Interviewer: The target is the organic solvent tolerance-like N-terminal domain-containing protein from Legionella.

Target sequence: MHVTADSANLNQLNHKGTYTGNVEFVQGTTNLHANDAVTQGNAKNQLTLAIANGSKGKQAHYWTQTDPSKPMFHAYADSIRYYPLRHLIELIGNARIEQGSNSLSAAKITYDTLKHHVVSQGDKKSRTVIILYPEKKSL

Starting binder: SDDDDEDELEAAAQLESVRYLLEKYGSKARFRRTIDENGRIMYVYELDNDDDDDDNKFEFEFL

Predicted starting complex, target first:
Amino acid sequence: MHVTADSANLNQLNHKGTYTGNVEFVQGTTNLHANDAVTQGNAKNQLTLAIANGSKGKQAHYWTQTDPSKPMFHAYADSIRYYPLRHLIELIGNARIEQGSNSLSAAKITYDTLKHHVVSQGDKKSRTVIILYPEKKSL
Amino acid sequence: SDDDDEDELEAAAQLESVRYLLEKYGSKARFRRTIDENGRIMYVYELDNDDDDDDNKFEFEFL
């Protein structure tokens, strides 16, 4: 696990991190970029929660490889909550996920990283919108 | 080719998430077919919010 930021404040007594400016988290194929972030670990020094926030005009961005034969999975939101031990990501505010040319957007999206299960939630101003491109198998 | 055009709805319906969407949420979905700026056909589904229903949640499997 690798985290970089313009500045960081790490507290080993309570396992909390606060990161400000160009925050980048990398673990395996999983990447998270944000303007600022807060992390929580447990006594075993495992990450239990990351809260990543975008800035005005640039959302928080999560991307990962879900399948070696597929394009990278991308997710965007005003705020992203990542729960690695629960295999769960919450995308909060103007949420969007993409893989290849296909996309889904909603006010909030919850994604199960183990089962690839997606729950979208609209609100009165934002409907769930799904964009699909038909593909012919090329071989 | 004409085979690609005729198979577009079948290909979209064969994707697990799209098939589930059409079967489960079809009465709430507004569908249109359009062409993006690169000339590729794309399908746009908008799912209507319903104030009477529980919270406008929609479930998918996204691969």

Designer: Every structure and binding outcome here comes from computation, not measurement.

Interviewer: The first round is S17L, in the binder's first helix, where Ser17 has no steady contact. How does it alter the interaction?

Designer: The predicted interaction is enhanced. Leu17 reaches the target's Leu132, probably supplying a hydrophobic surface that serine lacks. This becomes the parent sequence.

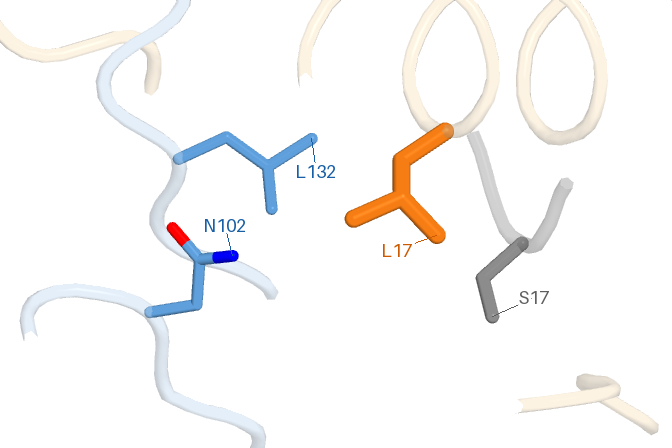
Close-up of S17L with target Asn102 and Leu132, showing the old side chain in gray, the new in orange and target residues in blue. The close-ups each come from a single predicted structure, whose polar contacts are dashed; the text goes by what most predictions agree on, which may be fewer bonds.

Interviewer: Next come M42L and F62W. Met42, in the binder's second strand, touches target Ile131 and Tyr133. Phe62, in a loop, touches target Val118 and bonds to His116 backbone to backbone. Which way does affinity shift?

Designer: Upward, by prediction, and both swaps carry forward. Leu42 keeps methionine's partners. Trp62 retains the backbone bond, lies against target Ile97, Asn102, Ser103, Leu104 and Tyr111, and hydrogen-bonds to Gln99. Its larger ring plausibly fills the site better, though the swaps aren't separated.

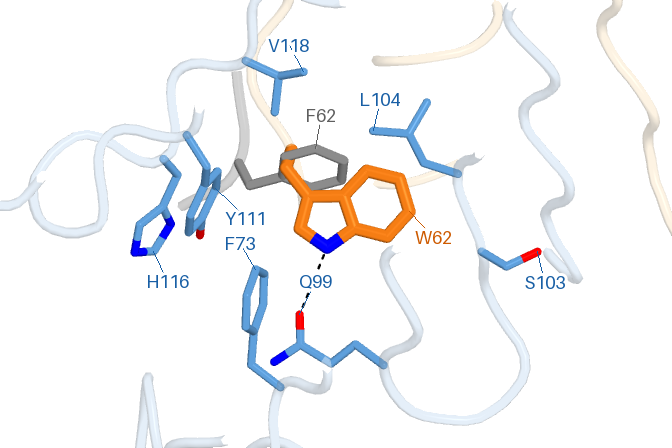
Close-up of F62W with target Phe73, Gln99, Leu104 and Tyr111.

Interviewer: Suppose W62Q replaces that tryptophan, with its broad contacts and bond to target Gln99. Is that an upgrade?

Designer: No, a large predicted downgrade, and the binder cannot be placed with confidence. Glutamine can hydrogen-bond, but presumably cannot replace the ring's nonpolar surface.

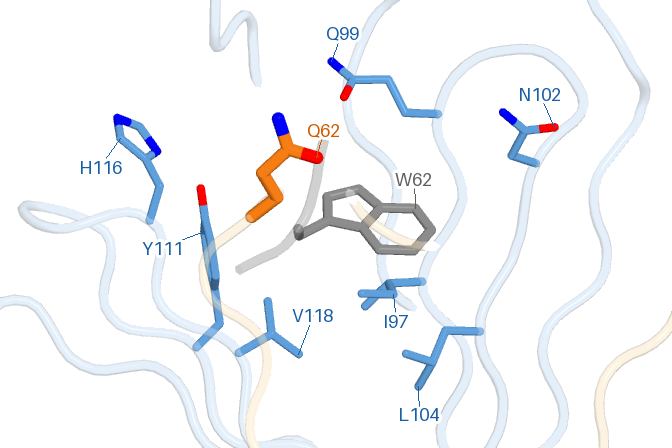
Close-up of W62Q with target Ile97, Gln99, Leu104 and Tyr111.

Interviewer: Back on the parent sequence, Leu17 rests against target Leu132. What does L17K do?

Designer: It diminishes the modelled interaction. Lys17 finds no lasting partner, and binder Leu21 loses target Ile130. Like serine, lysine seems too polar for this spot.

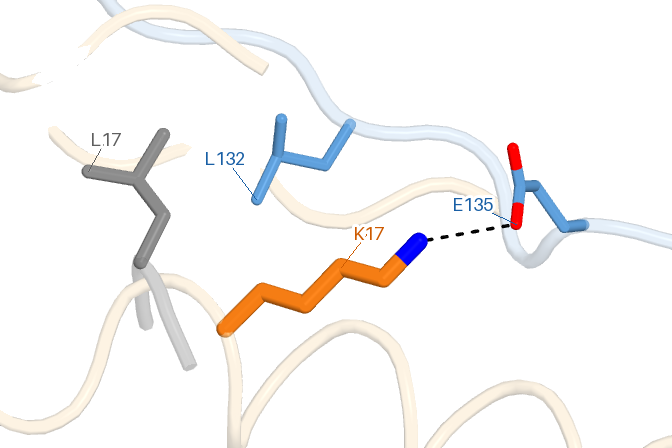
Close-up of L17K with target Leu132 and Glu135.

Interviewer: Gln14, on the same helix, hydrogen-bonds to the backbone of target Tyr133 and touches Pro134. Where does Q14Y send affinity?

Designer: Downward; it likely drops. Tyr14 bonds to target Asn102 and touches Leu132, Tyr133 and Pro134, but gives up the bond to the backbone. Binder Leu42 and Trp62 also lose contacts, so the ring may disturb the wider fit.

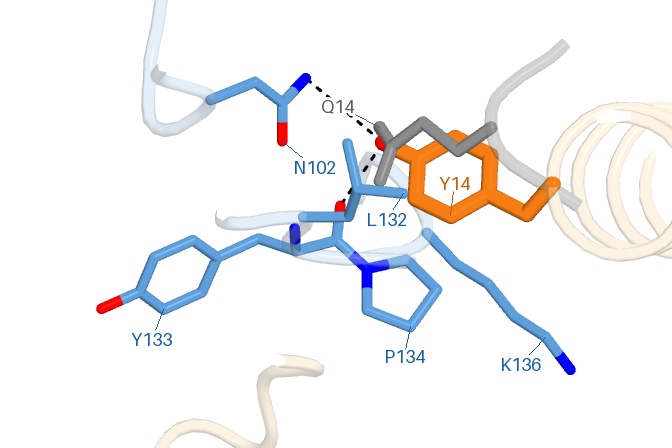
Close-up of Q14Y with target Asn102, Leu132, Tyr133 and Pro134.

Interviewer: Would L47F with E59L be an upgrade? Leu47, in the second strand, touches target Thr128 and pairs with its backbone. Glu59, in the third, bonds to target His117 and touches Val119.

Designer: No, a large downgrade in the prediction. Phe47 adds target Ile130 while binder Leu21 loses it, which suggests crowding. Leu59 still touches target His117 but cannot hydrogen-bond through its side chain. Either swap could be responsible.

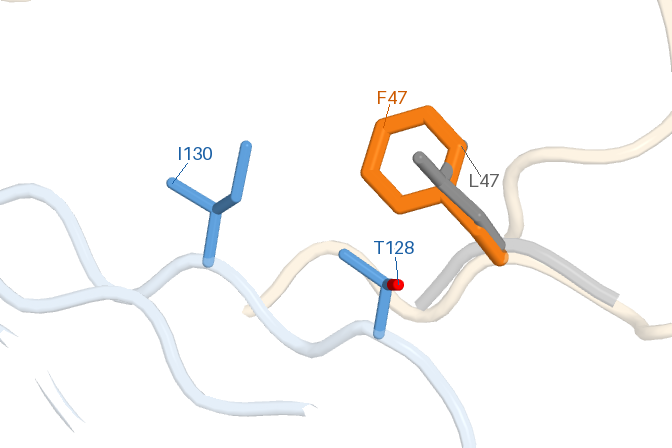
Close-up of L47F with target Thr128 and Ile130.

Interviewer: Now R30N with L47K. Arg30, in the first strand, sits near the target's like-charged Arg127, and Leu47 lies against Thr128. How does the interaction respond?

Designer: It is greatly diminished in the model. Asn30 removes the repulsion but makes no steady contact. Lys47 keeps the backbone pairing and adds a bond through its backbone to target Arg127, yet no longer rests on Thr128. Losing leucine's fit may matter, though neither swap is isolated.

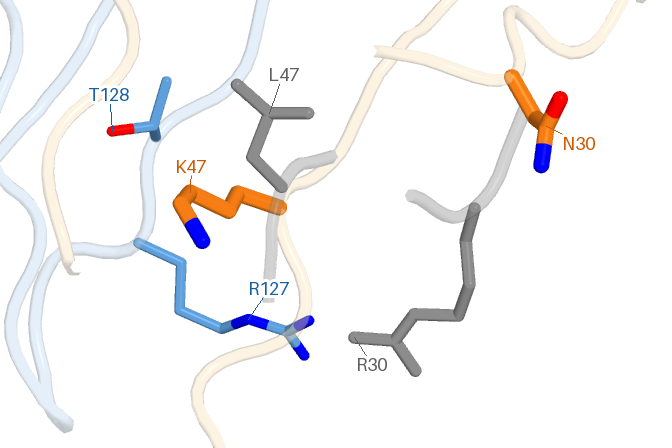
Close-up of L47K and R30N with target Arg127 and Thr128.

Interviewer: Take Q14N with N56D. Gln14 contacts target Tyr133 and Pro134, while Asn56, in a loop, pairs with the backbone of target Gly122. Which direction?

Designer: Predicted affinity falls. Asn14 preserves glutamine's contacts, but Asp56 comes away from the target, and binder Glu10 loses its salt bridge to target Lys136. Loosening at the loop is one possible cause.

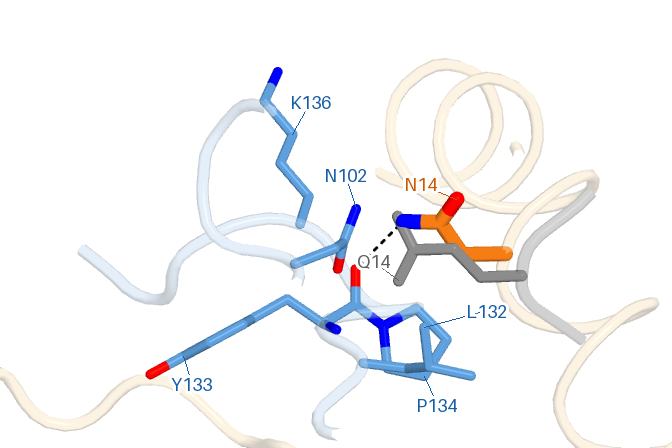
Close-up of Q14N with target Tyr133, Pro134 and Lys136.

Interviewer: Suppose we combine W62L and L63M. Trp62 spans the site around target Leu104 and Tyr111. Terminal Leu63 touches target Asn102 and bonds through its backbone to Lys70. An upgrade?

Designer: No, a steep computed downgrade. Both backbone bonds survive, but Leu62's side chain reaches only target Val118, and Met63 loses Asn102. Hydrophobicity without the large ring looks insufficient, although the second swap may contribute.

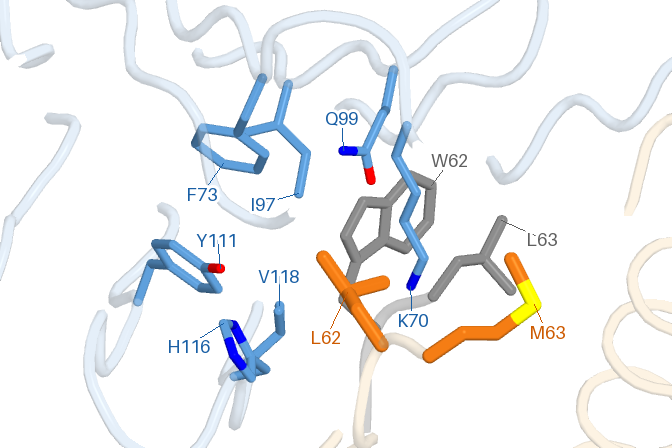
Close-up of W62L and L63M with target Lys70, Tyr111 and Val118.

Interviewer: Phe60, in the third strand, nestles among target Leu104, Val118 and Ile130 and pairs with Val118's backbone. What is the effect of F60E?

Designer: The predicted interaction is severely diminished, with no reliable bound arrangement. Burying a charge among those hydrophobic side chains is probably too costly.

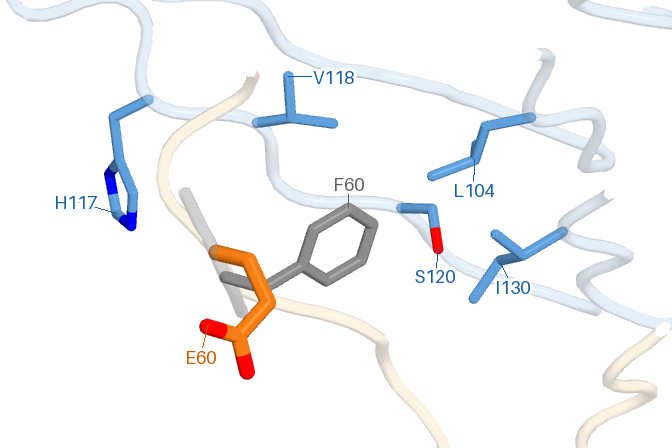
Close-up of F60E with target Leu104, Val118 and Ile130.

Interviewer: Tyr45, in the second strand, holds target Ile130 only backbone to backbone. How does Y45K move affinity?

Designer: It is expected to drop. Lys45 keeps that bond, but binder Gln14 and Leu21 lose their links to target Tyr133 and Ile130. Perhaps a largely nonpolar residue here helps seat the helix.

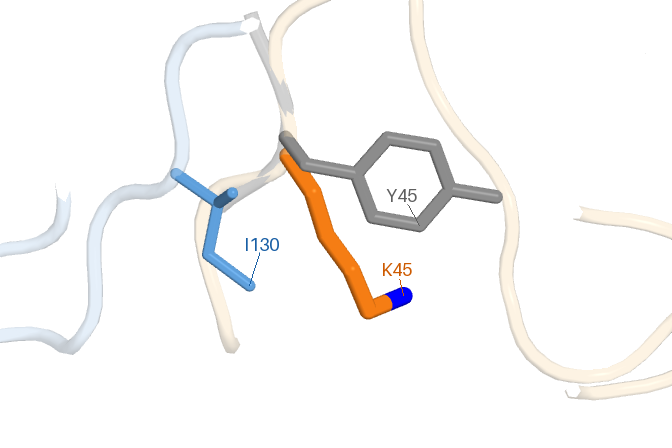
Close-up of Y45K with target Ile130.

Interviewer: Leu21, in the helix, leans on target Ile130. Would L21F be an upgrade?

Designer: No, a large predicted downgrade. Phe21 still touches Ile130, but binder Leu17 loses target Leu132, and Gln14 loses its bond to target Tyr133. The extra bulk may push the helix out of place.

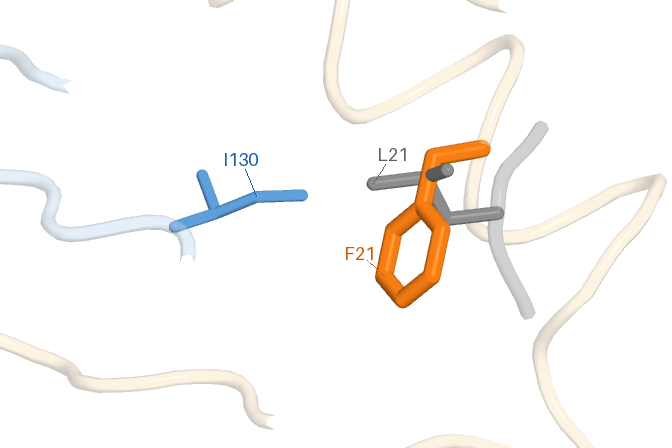
Close-up of L21F with target Ile130.

Interviewer: F60Y adds a hydroxyl to the ring lying among target Leu104, Val118 and Ile130. How does that alter the interaction?

Designer: The modelled interaction is sharply diminished. Tyr60 keeps only the backbone pairing, and binder Trp62 loses target Tyr111. Together with the glutamate result, this suggests a snug site that rejects polar groups.

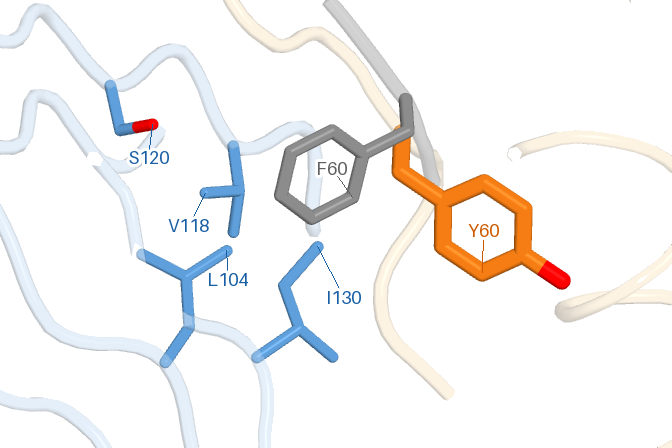
Close-up of F60Y with target Leu104, Val118, Ser120 and Ile130.

Interviewer: Next are Y43I and N49W. Tyr43, in the second strand, pairs with target Leu132's backbone, touches Pro134 and bonds to Glu135. Asn49, in a loop, bonds to target Asp123's backbone. Up or down?

Designer: Neither; affinity is likely about unchanged, so the parent sequence stays. Ile43 retains only the backbone pairing, while Trp49 trades its hydrogen bond for contact with target Gly122, Asp123, Lys124 and Arg127. Gains and losses may cancel.

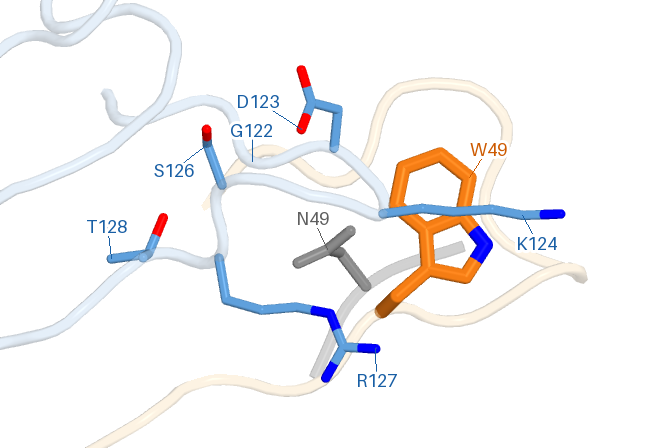
Close-up of N49W with target Gly122, Asp123, Lys124 and Arg127.

Interviewer: Suppose we make L42F and Y43F. Leu42 touches target Ile131 and Tyr133, and Tyr43 contacts target Leu132, Pro134 and Glu135. An upgrade?

Designer: Yes, a predicted upgrade, and both enter the parent sequence. Phe42 has the same partners as leucine, and Phe43 loses only the bond to Glu135. A ring may cover Ile131 and Tyr133 better, but the contacts don't settle the reason or which swap helps.

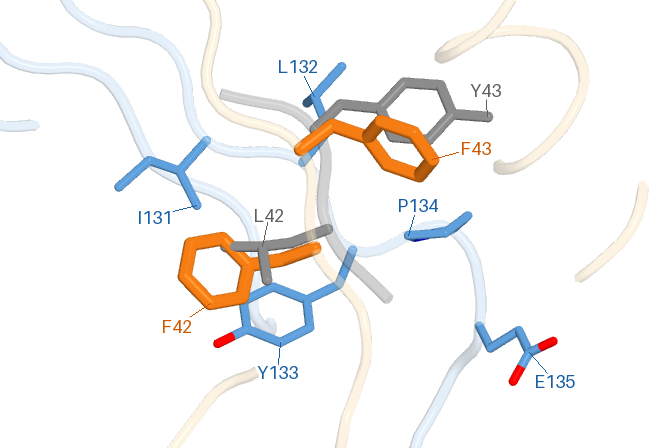
Close-up of Y43F and L42F with target residues Ile131 through Glu135.

Interviewer: What about L15Y with E46Y? Leu15, in the helix, has no steady contact, and Glu46, in the second strand, touches target Val129.

Designer: The computed interaction is essentially unaltered, and neither is kept. Tyr15 also finds no partner. Tyr46 adds target Arg127, apparently to little net effect.

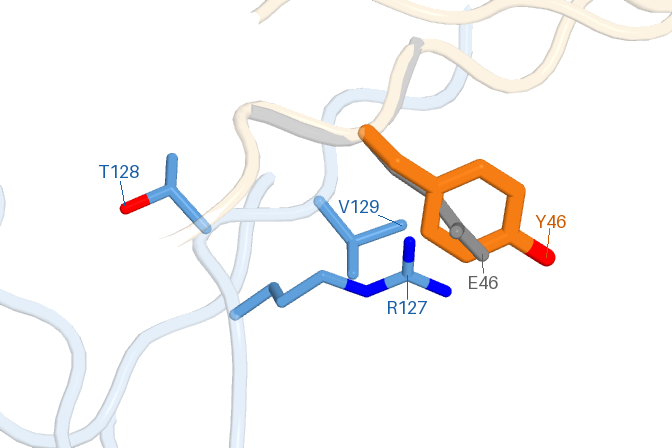
Close-up of E46Y with target Arg127, Thr128 and Val129.

Interviewer: Now E61Q and W62V. Glu61, in the third strand, only grazes target Lys115, His116 and His117. Trp62 bonds to target Gln99 and covers Asn102, Ser103, Leu104 and Tyr111. Where does affinity go?

Designer: Far downward, by prediction. Gln61 bonds to the backbones of target Lys115 and His116, but Val62 keeps just its backbone bond and touches Val118. As with leucine and glutamine, the missing ring is the likeliest cause.

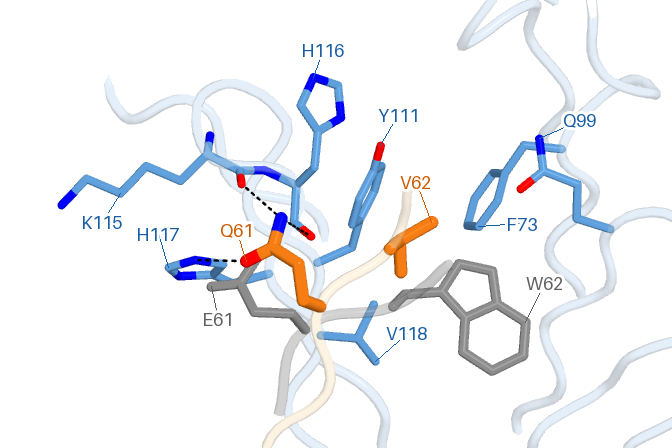
Close-up of W62V and E61Q with target Gln99, Tyr111, Lys115, His116 and Val118.

Interviewer: Would Q14H with L63P be an upgrade? Gln14 now bonds to target Asn102 and Tyr133's backbone and touches Leu132. Leu63 contacts target Lys70 and Asn102.

Designer: No, a large modelled downgrade. His14 touches only target Pro134, and Pro63 merely brushes target Lys70, Gln99 and Asn102. Lost hydrogen bonds at both positions may explain it, but their shares are unclear.

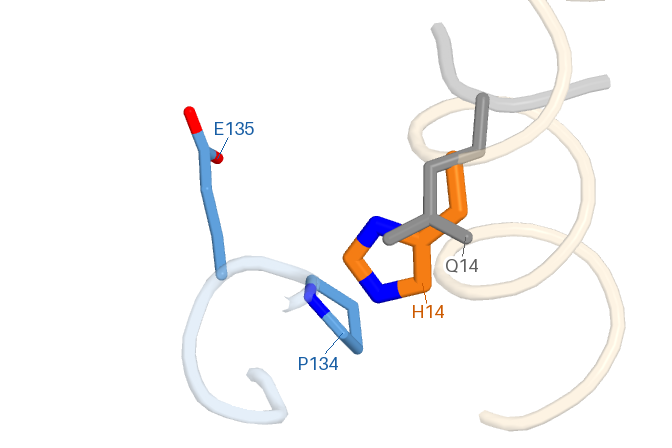
Close-up of Q14H, with the old binder laid onto the new pose, beside target Pro134 and Glu135.

Interviewer: Consider Y45M with D48W. Tyr45 pairs with target Ile130's backbone, and Asp48, in a loop, forms a salt bridge with target Arg127. How does the interaction change?

Designer: It stays about the same in the prediction, so the parent sequence stands. Met45 adds side-chain contact with Ile130, and Trp48 lies against Arg127 without the salt bridge. Binder Leu17 and Leu21 lose their contacts, possibly offsetting any gain.

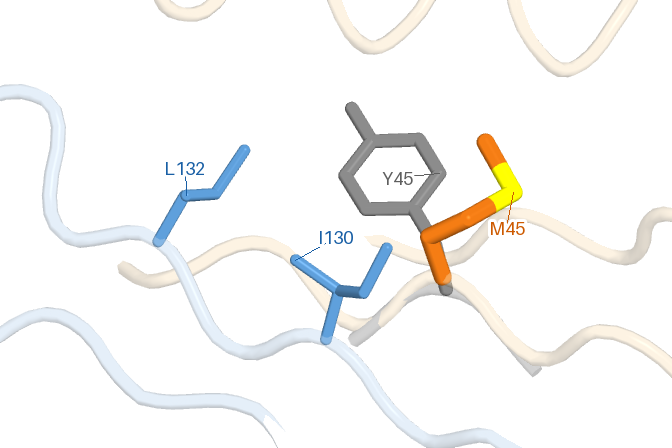
Close-up of Y45M with target Ile130 and Leu132.

Interviewer: Which design comes out best overall?

Designer: The one carrying S17L, M42F, Y43F and F62W relative to the start. Its predicted binding is far better, and its modelled interface is confident.

Final binder: SDDDDEDELEAAAQLELVRYLLEKYGSKARFRRTIDENGRIFFVYELDNDDDDDDNKFEFEWL

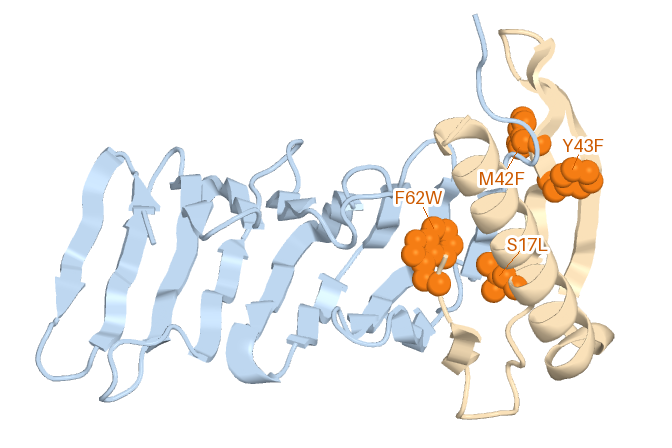
The whole final complex, with the target pale blue, the binder pale orange and side chains that differ from the start as orange spheres.

Interviewer: What does this target want from a binder?

Designer: The predictions favor two binder strands paired with the target's backbone: positions 43, 45 and 47 along target Leu132, Ile130 and Thr128, and positions 56 to 62 along target Gly122 to His116. The clearest side-chain preferences are phenylalanine at binder 60, among target Leu104, Val118 and Ile130, and tryptophan at 62, reaching target Gln99 and Tyr111.

On the helix, they favor leucines at 17 and 21, against target Leu132 and Ile130, with a hydrogen-bonding glutamine at 14. Phenylalanines at 42 and 43 are favored as a pair, and leucine looks safest at 47.

They disfavor polar groups at 60, smaller side chains at 62, lysine at 17 or 45, and aromatic rings at 14 or 21. Added contacts alone don't ensure better predicted binding, especially when the helix loses its own.